Engineer: This site on FabZ, the 3-hydroxyacyl-[acyl-carrier-protein] dehydratase of Magnetococcus marinus, mixes greasy side chains with charged groups and polar backbone. A binder has to cover the former without leaving the latter short of partners. Ours is a 68-residue minibinder.

Target: MSTDPISLQEIMSFLPHRYPFLLIDRIVEVEQGKRILAIKNVSFNEPHFQGHFPDHPVMPGVLILEAMAQAGALLAGYTDPDSVRGQLVYFMAIDKARFRKPVLPGHQLNIEMTLLKRRREVWRFGGKAMVDGEVACEAEVMAMTRKREESHE

Starting binder: GRFETEVIVNGERYTLELDDEALRIRHGDEVETYPVADMRLLKMARDQDPDLFRDMAVLFVYEYAARR

The predicted pose of the binder on its target:
């Protein structure tokens, strides 16, 4: 199986995020209009571990939620590429967020996002971030696509 | 620049105030202030992109609320 840079370039075609805030490393599978399974590998040399926390490195909950939102945006992109490609994807709300276990360097975070509902540019996902088959974080994420063009009007 | 918004989490209203120096979260009578200089992630986001800075700050409100 090929895991060449083309796969990352597809992710970058849907997400504007770049180093060090592009968190999704790989898409394992996607079922358009239904679900996505994506991967974030957690490495100790990531810049956010500097100071989080001394002698106790833990992936920040903010970044776990961000990774889930990025996976949701990718599901939206593969479901309706014409509406998503080249646009910004903003989360609007996060509901029912629960942090069940810490995510540590050396873990592989398996992120499953399921499309619950879509109305035009607004998308709602149910999600779980898992390590070794156990839920580390779960939440519902609501996101919206928006053109990158200025909105001062 | 200064950014202010409201975030609803589980029916509870949180007010976020963000500038280059601090993140403030208001919930009821409680106000928490986080200097940006003390928050590596938020500082990195500020230095990279204003939209990212605001998005990271909003996510901190969701984490703050989820851990209460």
């Amino acid at each position: 199986m090929s895991t060449d840079p083309i796969s990352l370039q597809e992710i970058m075609s849907f997400l504007p995020h770049r180093y060090p805030f592009l968190l999704i490393d790989r898409i394992v599978e996607v079922e358009q209009g239904k679900r996505i399974l994506a991967i974030k590998n957690v490495s100790f040399n990531e810049p956010h571990f500097q100071g989080h926390f001394p002698d106790h490195p833990v992936m920040p909950g903010v970044l776990i939620l961000e990774a889930m939102a990025q996976a949701g945006a990718l599901l939206a992109g593969y479901t309706d590429p014409d509406s998503v490609r080249g646009q910004l994807v903003y989360f609007m709300a996060i509901d029912k967020a629960r942090f069940r276990k810490p995510v540590l360097p050396g873990h592989q975070l398996n992120i499953e996002m399921t499309l619950l509902k879509r109305r035009r540019e607004v998308w709602r996902f149910g999600g779980k971030a898992m390590v070794d088959g156990e839920v580390a974080c779960e939440a519902e994420v609501m996101a919206m696509t928006r053109k990158r063009e200025e909105s001062h009007e | 620049g200064r950014f202010e918004t409201e975030v609803i989490v589980n029916g509870e209203r949180y007010t976020l105030e963000l500038d280059d120096e601090a993140l403030r979260i208001r919930h009821g009578d409680e106000v928490e202030t986080y200097p940006v200089a003390d928050m590596r992630l938020l500082k990195m986001a500020r230095d990279q992109d204003p939209d990212l800075f605001r998005d990271m700050a909003v996510l901190f409100v969701y984490e703050y609320a989820a851990r209460r």

Analyst: Every structure and binding effect here is a computer prediction, not a measurement. Initially, the binder's first helix sets L41 and M44 against a patch including target F21, P47 and P60. Its second helix lays L59, Y62 and E63 along target V62, F91, I94 and F99.

Engineer: Each candidate mutates the parent, meaning the best binder so far. What does Y62F do in the second helix?

Analyst: The modelled interaction gets weaker. Tyrosine rests against target F91, A93 and I94 and hydrogen-bonds to the I94 backbone. Phenylalanine, lacking the hydroxyl, loses that bond and meets target L65, I94, A97 and F99 in a shifted pose. New backbone bonds from binder I8 apparently do not compensate.

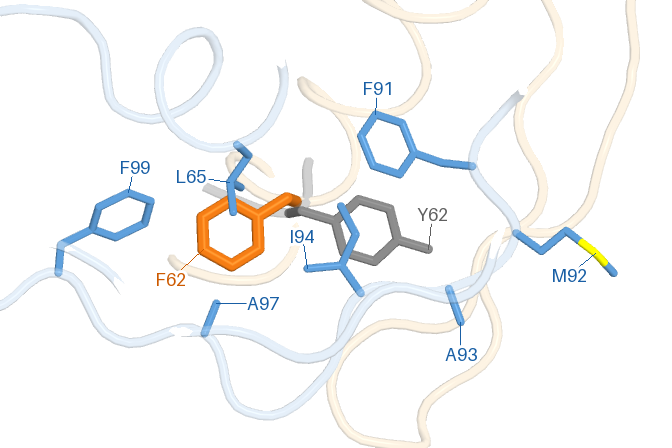
Y62F is shown with the old side chain gray, the new one orange, and target residues including F91, I94 and F99 blue. The close-ups each come from a single predicted structure, whose polar contacts are dashed; the discussion ignores those that don't recur across predictions.

Engineer: What about Q48V+M56H, one in each helix?

Analyst: It becomes far weaker in the model, with no reliable placement of the binder. Both original residues touch target F21, and binder Q48 bonds to the backbone of target Y19. Valine cannot make a side-chain hydrogen bond and histidine is more polar than methionine, so either could be responsible.

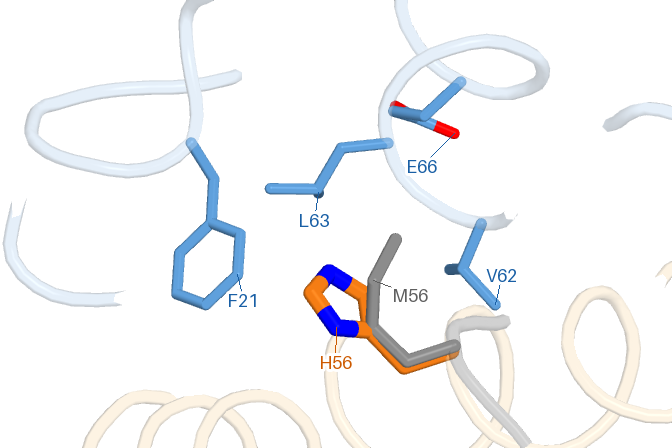
M56H is overlaid on the parent's pose beside target F21, V62, L63 and E66.

Engineer: And M44V+D55W?

Analyst: The predicted interaction weakens, and the pose becomes uncertain. In the parent, M44 covers target P20, F21 and P47, while D55 lies against target F91. Valine may fall short, or tryptophan may crowd its neighbours.

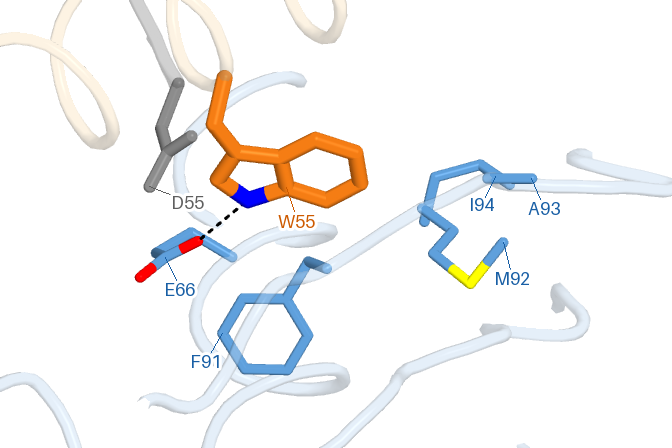
D55W appears with target E66, F91 and I94.

Engineer: How does I8R fare, on the first strand?

Analyst: This candidate has a weaker modelled interaction. Isoleucine has no consistent target contact, and arginine only grazes target I94 and D95. Binder N10 gains a bond to the target K96 backbone, but the helices lose packing against target P20 and a bond to target V62.

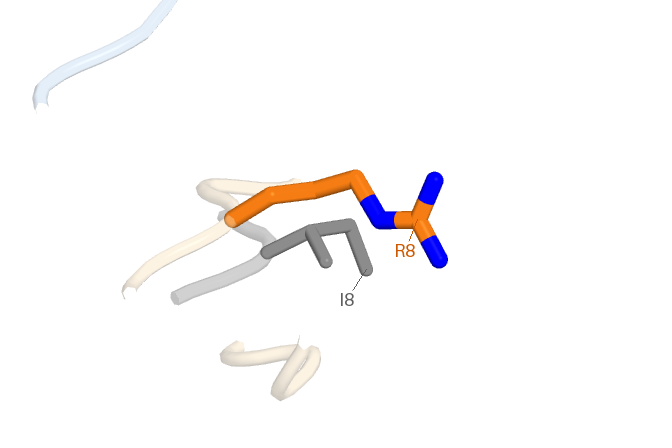
I8R is shown with no target residue near enough to draw.

Engineer: What happens with V58S+E63F in the second helix?

Analyst: The computed interaction gets much weaker, and no dependable pose emerges. Binder V58 originally touches target F91, and E63 hydrogen-bonds to the backbone of target G61 and V62. Phenylalanine cannot replace those bonds, a plausible cost, though serine also gives up nonpolar surface.

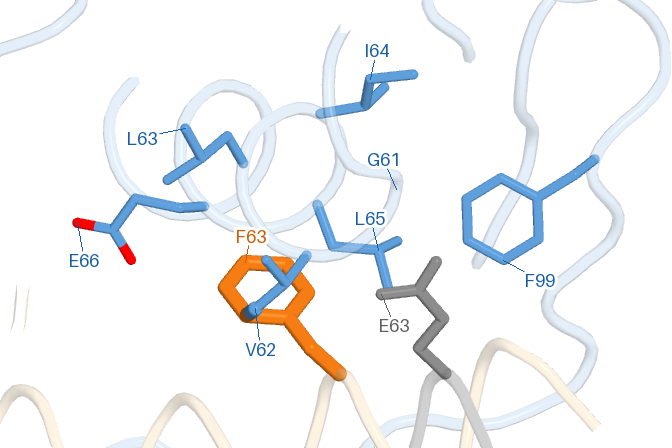
E63F is drawn beside target G61, V62 and F99.

Engineer: And A66W, near that helix's end?

Analyst: The modelled interaction is far weaker. Alanine sits against target A97 and F99. Tryptophan's double ring may be too large there, but the placement is too uncertain to confirm a clash.

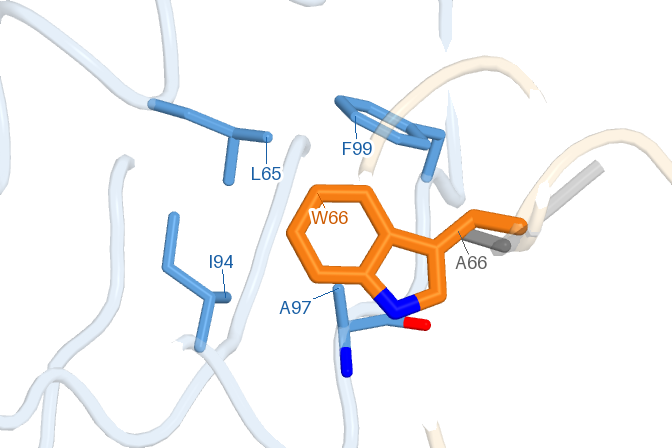
A66W is superimposed on the parent's pose near target L65, I94, A97 and F99.

Engineer: What does L52F+L59R give?

Analyst: A weaker predicted interaction, without a settled pose. Binder L52 touches target F21, while L59 nestles among target V62, L65, E66, F91 and I94. Burying a charge in that mostly greasy hollow could be costly, although L52F may contribute.

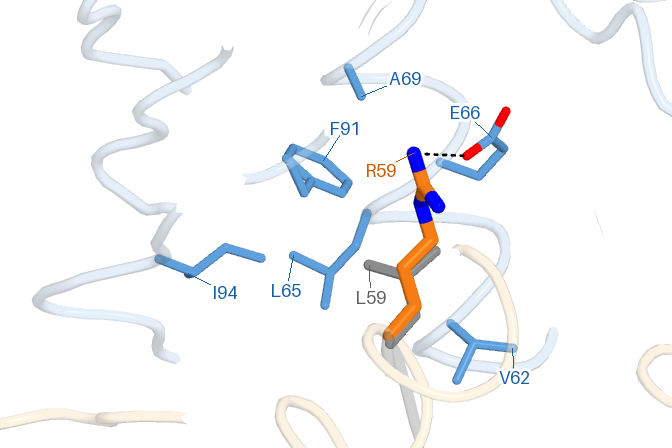
L59R is shown among target V62, L65, E66 and F91.

Engineer: How about A66F?

Analyst: The interaction weakens in the model. Alanine's contacts with target A97 and F99 give way to an unreliable pose. As with tryptophan, a rigid ring may fit poorly here.

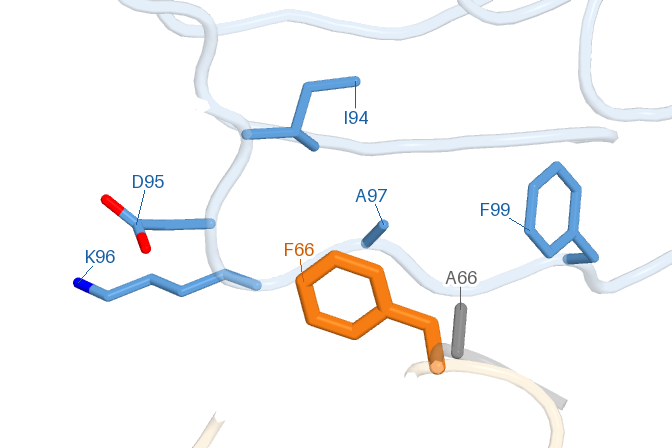
A66F appears near target I94, A97 and F99.

Engineer: And R40L+A66M?

Analyst: This pair weakens the modelled interaction and leaves the pose unresolved. R40, in the first helix, hydrogen-bonds to target Q50, which leucine's side chain cannot do. That cannot be separated from the effect of methionine near target A97 and F99. The starting design remains the parent.

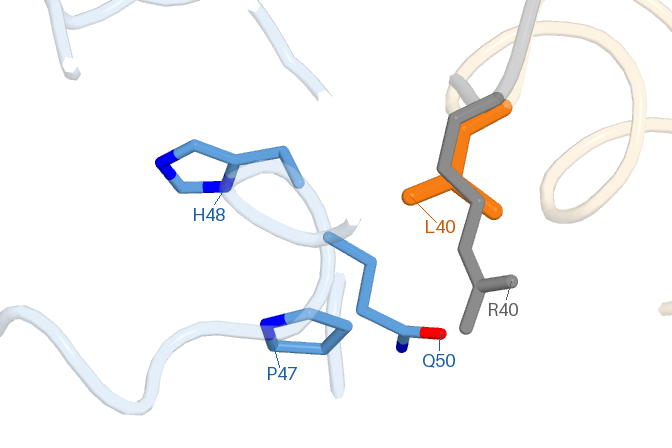
R40L is drawn with target P47, H48 and Q50.

Engineer: What comes of D55H+Y62F?

Analyst: The modelled interaction gets stronger, making this the new parent. Position 55 trades contact with target F91 for a hydrogen bond to target E66, an acid that should suit histidine better than aspartate. Binder F62 loses tyrosine's bond but lies against target L65 and F91 through I94, while binder V9 and N10 engage target I94 and K96. Since Y62F alone is unfavorable, D55H appears to make the difference, by itself or together with the phenylalanine.

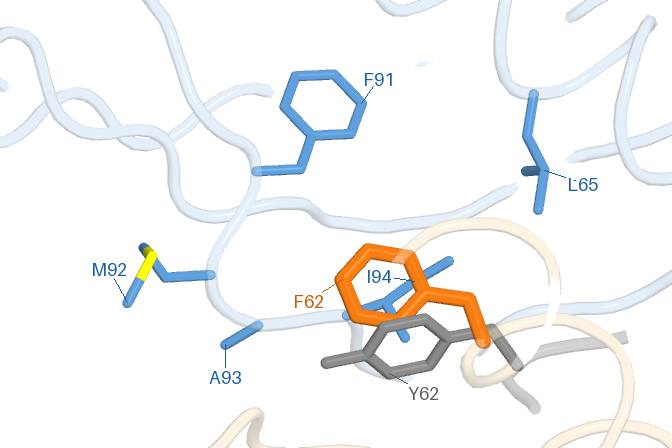
Y62F is shown against target L65, F91, M92, A93 and I94.

Engineer: From that parent, what does H55R+R67S do?

Analyst: It makes the predicted interaction far weaker. R55 forms a salt bridge with target E66 and hydrogen bonds to target H17 and V89, but serine abandons R67's contact with target F99. Binder V9, F62 and E63 also lose some packing. Those losses, or the cost of burying arginine, may outweigh the added bonds.

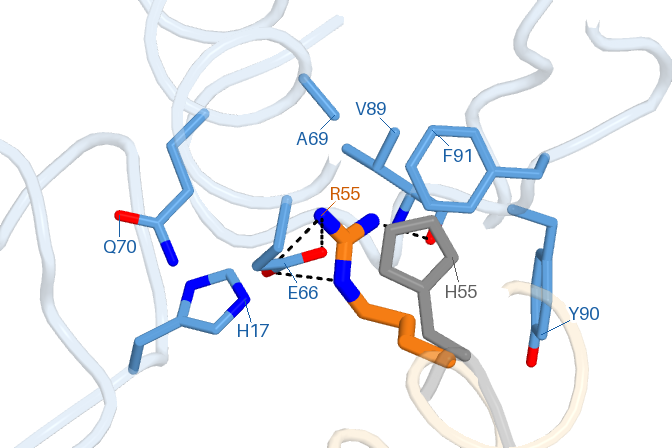
H55R appears with target H17, E66, V89 and F91.

Engineer: And L59F+R67F?

Analyst: The computed interaction comes out weaker. Position 67 still touches target F99. At 59, the ring reaches target A69 but leaves V62, and binder M56 loses target V62 and L63. The extra bulk may disturb how the helix sits, though neither mutation is isolated.

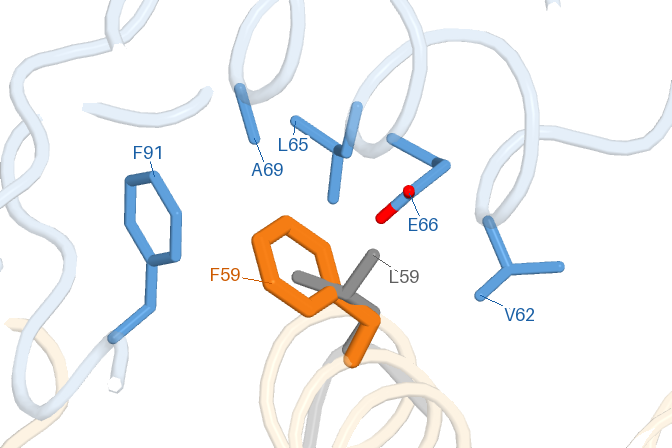
L59F is drawn among target V62, L65, E66, A69 and F91.

Engineer: What about I8R+R54E, in the first strand and second helix?

Analyst: Together they strengthen the modelled interaction, and both carry forward. In this parent, I8 already pairs backbone to backbone with target I94, and R8 extends the pairing to target M92, as neighbouring strands do in a sheet. Position 54 has no consistent contact before or after. I8R alone is unfavorable in the starting design, so the gain may depend on R54E or the changed parent.

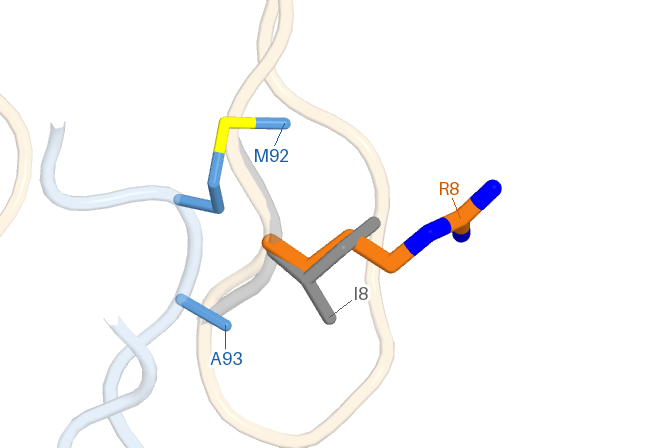
I8R is shown beside target M92 and A93.

Engineer: How does V9T+F62V compare?

Analyst: The predicted interaction is much weaker. Threonine swaps valine's packing against target I94 for a hydrogen bond to its backbone, and the smaller residue at 62 loses target F91 and A93. Binder R8's backbone pairing disappears too, suggesting that nonpolar packing helps hold the strand in place.

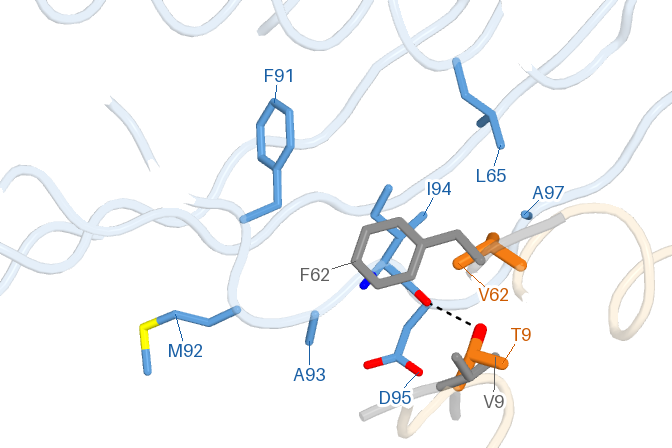
V9T+F62V appears with target L65, F91, A93 and I94.

Engineer: And A45R, in the first helix?

Analyst: That leaves the modelled interaction far weaker. Arginine keeps alanine's contact with target F21 and adds a salt bridge to target E66. However, binder H55 loses its bond to that glutamate, and binder L52 and M56 lose target F21 and V62, respectively. Arginine seems to displace useful neighbours.

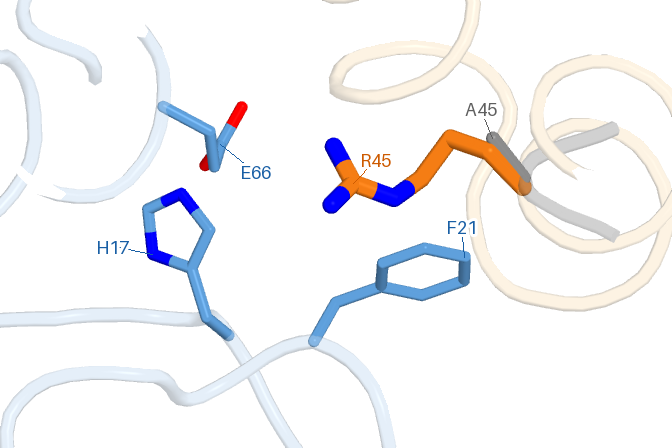
A45R is drawn near target H17, F21 and E66.

Engineer: What follows from Q48Y+H55W?

Analyst: The interaction gets weaker in the prediction. Tyrosine bonds to the backbone of target R18 instead of Y19, while tryptophan retains a bond to target E66 and touches F91. Binder A45 loses target F21 and binder L59 loses target L65, so the larger rings may loosen nearby packing.

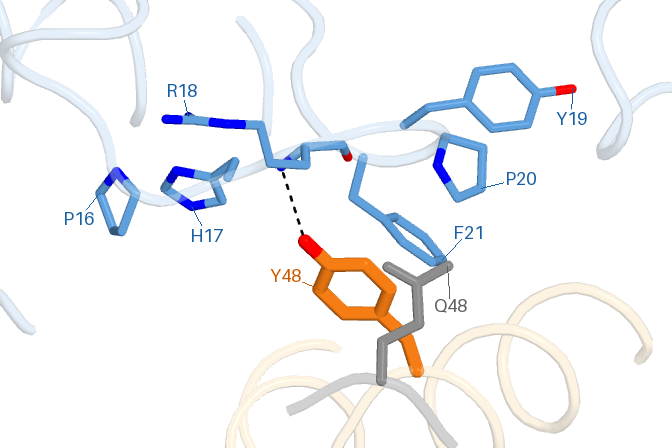
Q48Y is shown with target R18, Y19, P20 and F21.

Engineer: What does A66I do?

Analyst: The modelled interaction grows stronger, and this candidate becomes the parent. Alanine here only brushes target A97, whereas isoleucine rests against both A97 and F99. Binder N10 also exchanges a bond to target D95 for one to the A97 backbone. A branched aliphatic group seems to fill the space well, although tryptophan, phenylalanine and methionine belong to candidates from a different parent, which limits comparison.

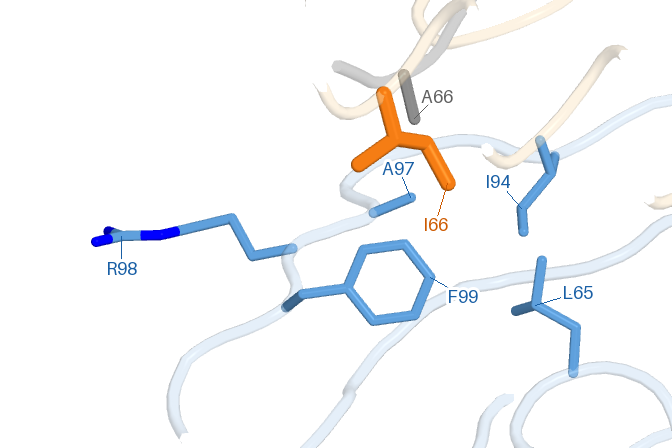
A66I appears beside target I94, A97, R98 and F99.

Engineer: And D51R, early in the second helix?

Analyst: The predicted interaction is essentially unchanged, so the parent keeps D51. Both residues touch target L88. Arginine forfeits the salt bridge to target R146 and approaches the like charge of target R148, which loses its bridge to binder D49. New contacts from binder Q48 and H55 may compensate, or those bridges may contribute little.

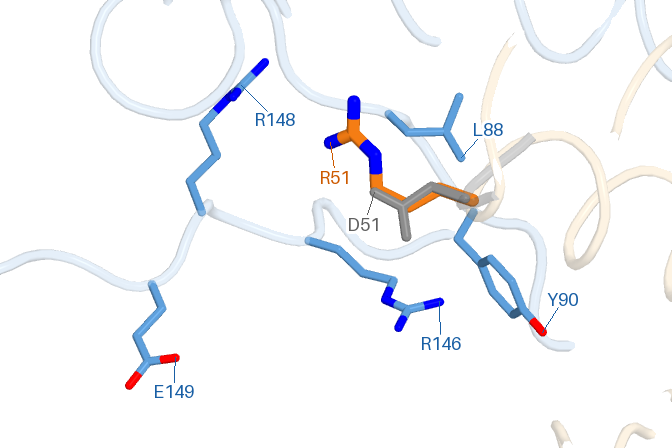
D51R is drawn with target L88, R146 and R148.

Engineer: What about F62Y in this parent?

Analyst: Restoring tyrosine weakens the modelled interaction. It hydrogen-bonds to the backbone of target F91, M92 and A93, but gives up phenylalanine's packing against target L65 and A93. Binder V7 and R8 lose their hold on target M92, so the hydroxyl may compete with the binder's strand.

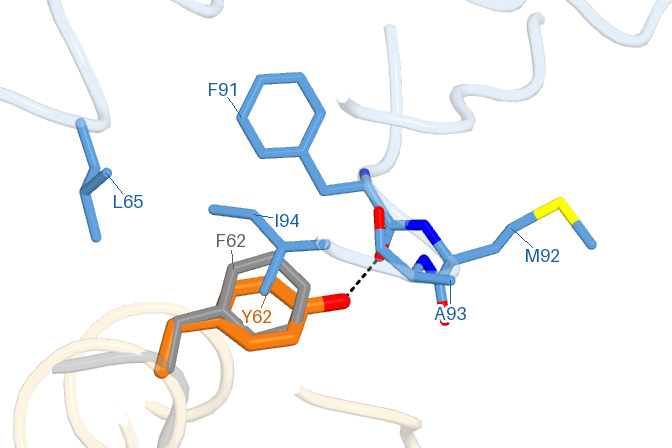
F62Y is shown among target L65, F91, M92, A93 and I94.

Engineer: Which design comes out best overall?

Analyst: The one carrying I8R+R54E+D55H+Y62F+A66I. Its modelled interaction is far stronger than the starting design's, and its interface is confidently predicted. In this complex, binder E54 also forms a salt bridge with target R146.

Final binder: GRFETEVRVNGERYTLELDDEALRIRHGDEVETYPVADMRLLKMARDQDPDLFEHMAVLFVFEYAIRR

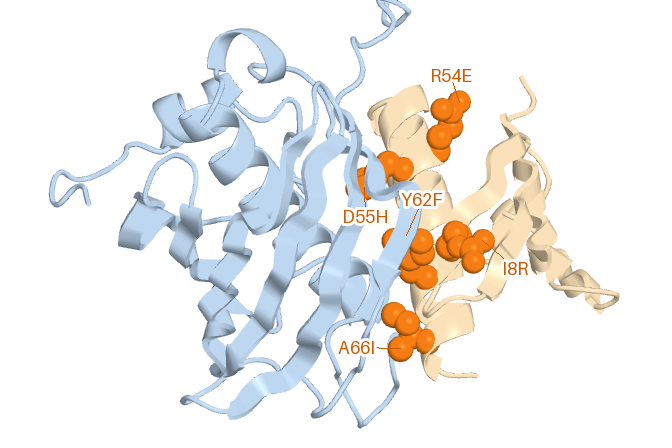
The whole final complex shows the target in pale blue, the binder in pale orange, and side chains that differ from the start as orange spheres.

Engineer: So what does this target want from a binder?

Analyst: The predictions favor a close-fitting nonpolar core. Binder L41 meets target P60 and L63, while binder M44, A45, L52 and M56 surround target F21. Leucine at 59 suits target V62, L65 and F91, and isoleucine at 66 covers target A97 and F99. Binder residues 7 to 11 run along target M92 to A97, bonding through the backbone, and with that strand paired, phenylalanine is preferred at 62.

The favored polar residues each have a partner: histidine at 55 for target E66, glutamate at 63 for the backbone of target G61 and V62, glutamine at 48 for the backbone of target R18 and Y19, and arginine at 40 for target Q50. Arginine at 67 adds contact with target F99. Many of these preferences rest on contacts or paired mutations, so they are tentative.

The predictions argue against arginine at 45, aromatic rings at 66 in the starting design and, less certainly, charge or extra bulk at 59, larger residues at 55 and a small one at 62. Above all, they disfavor adding a hydrogen bond or salt bridge at the expense of existing packing or strand pairing.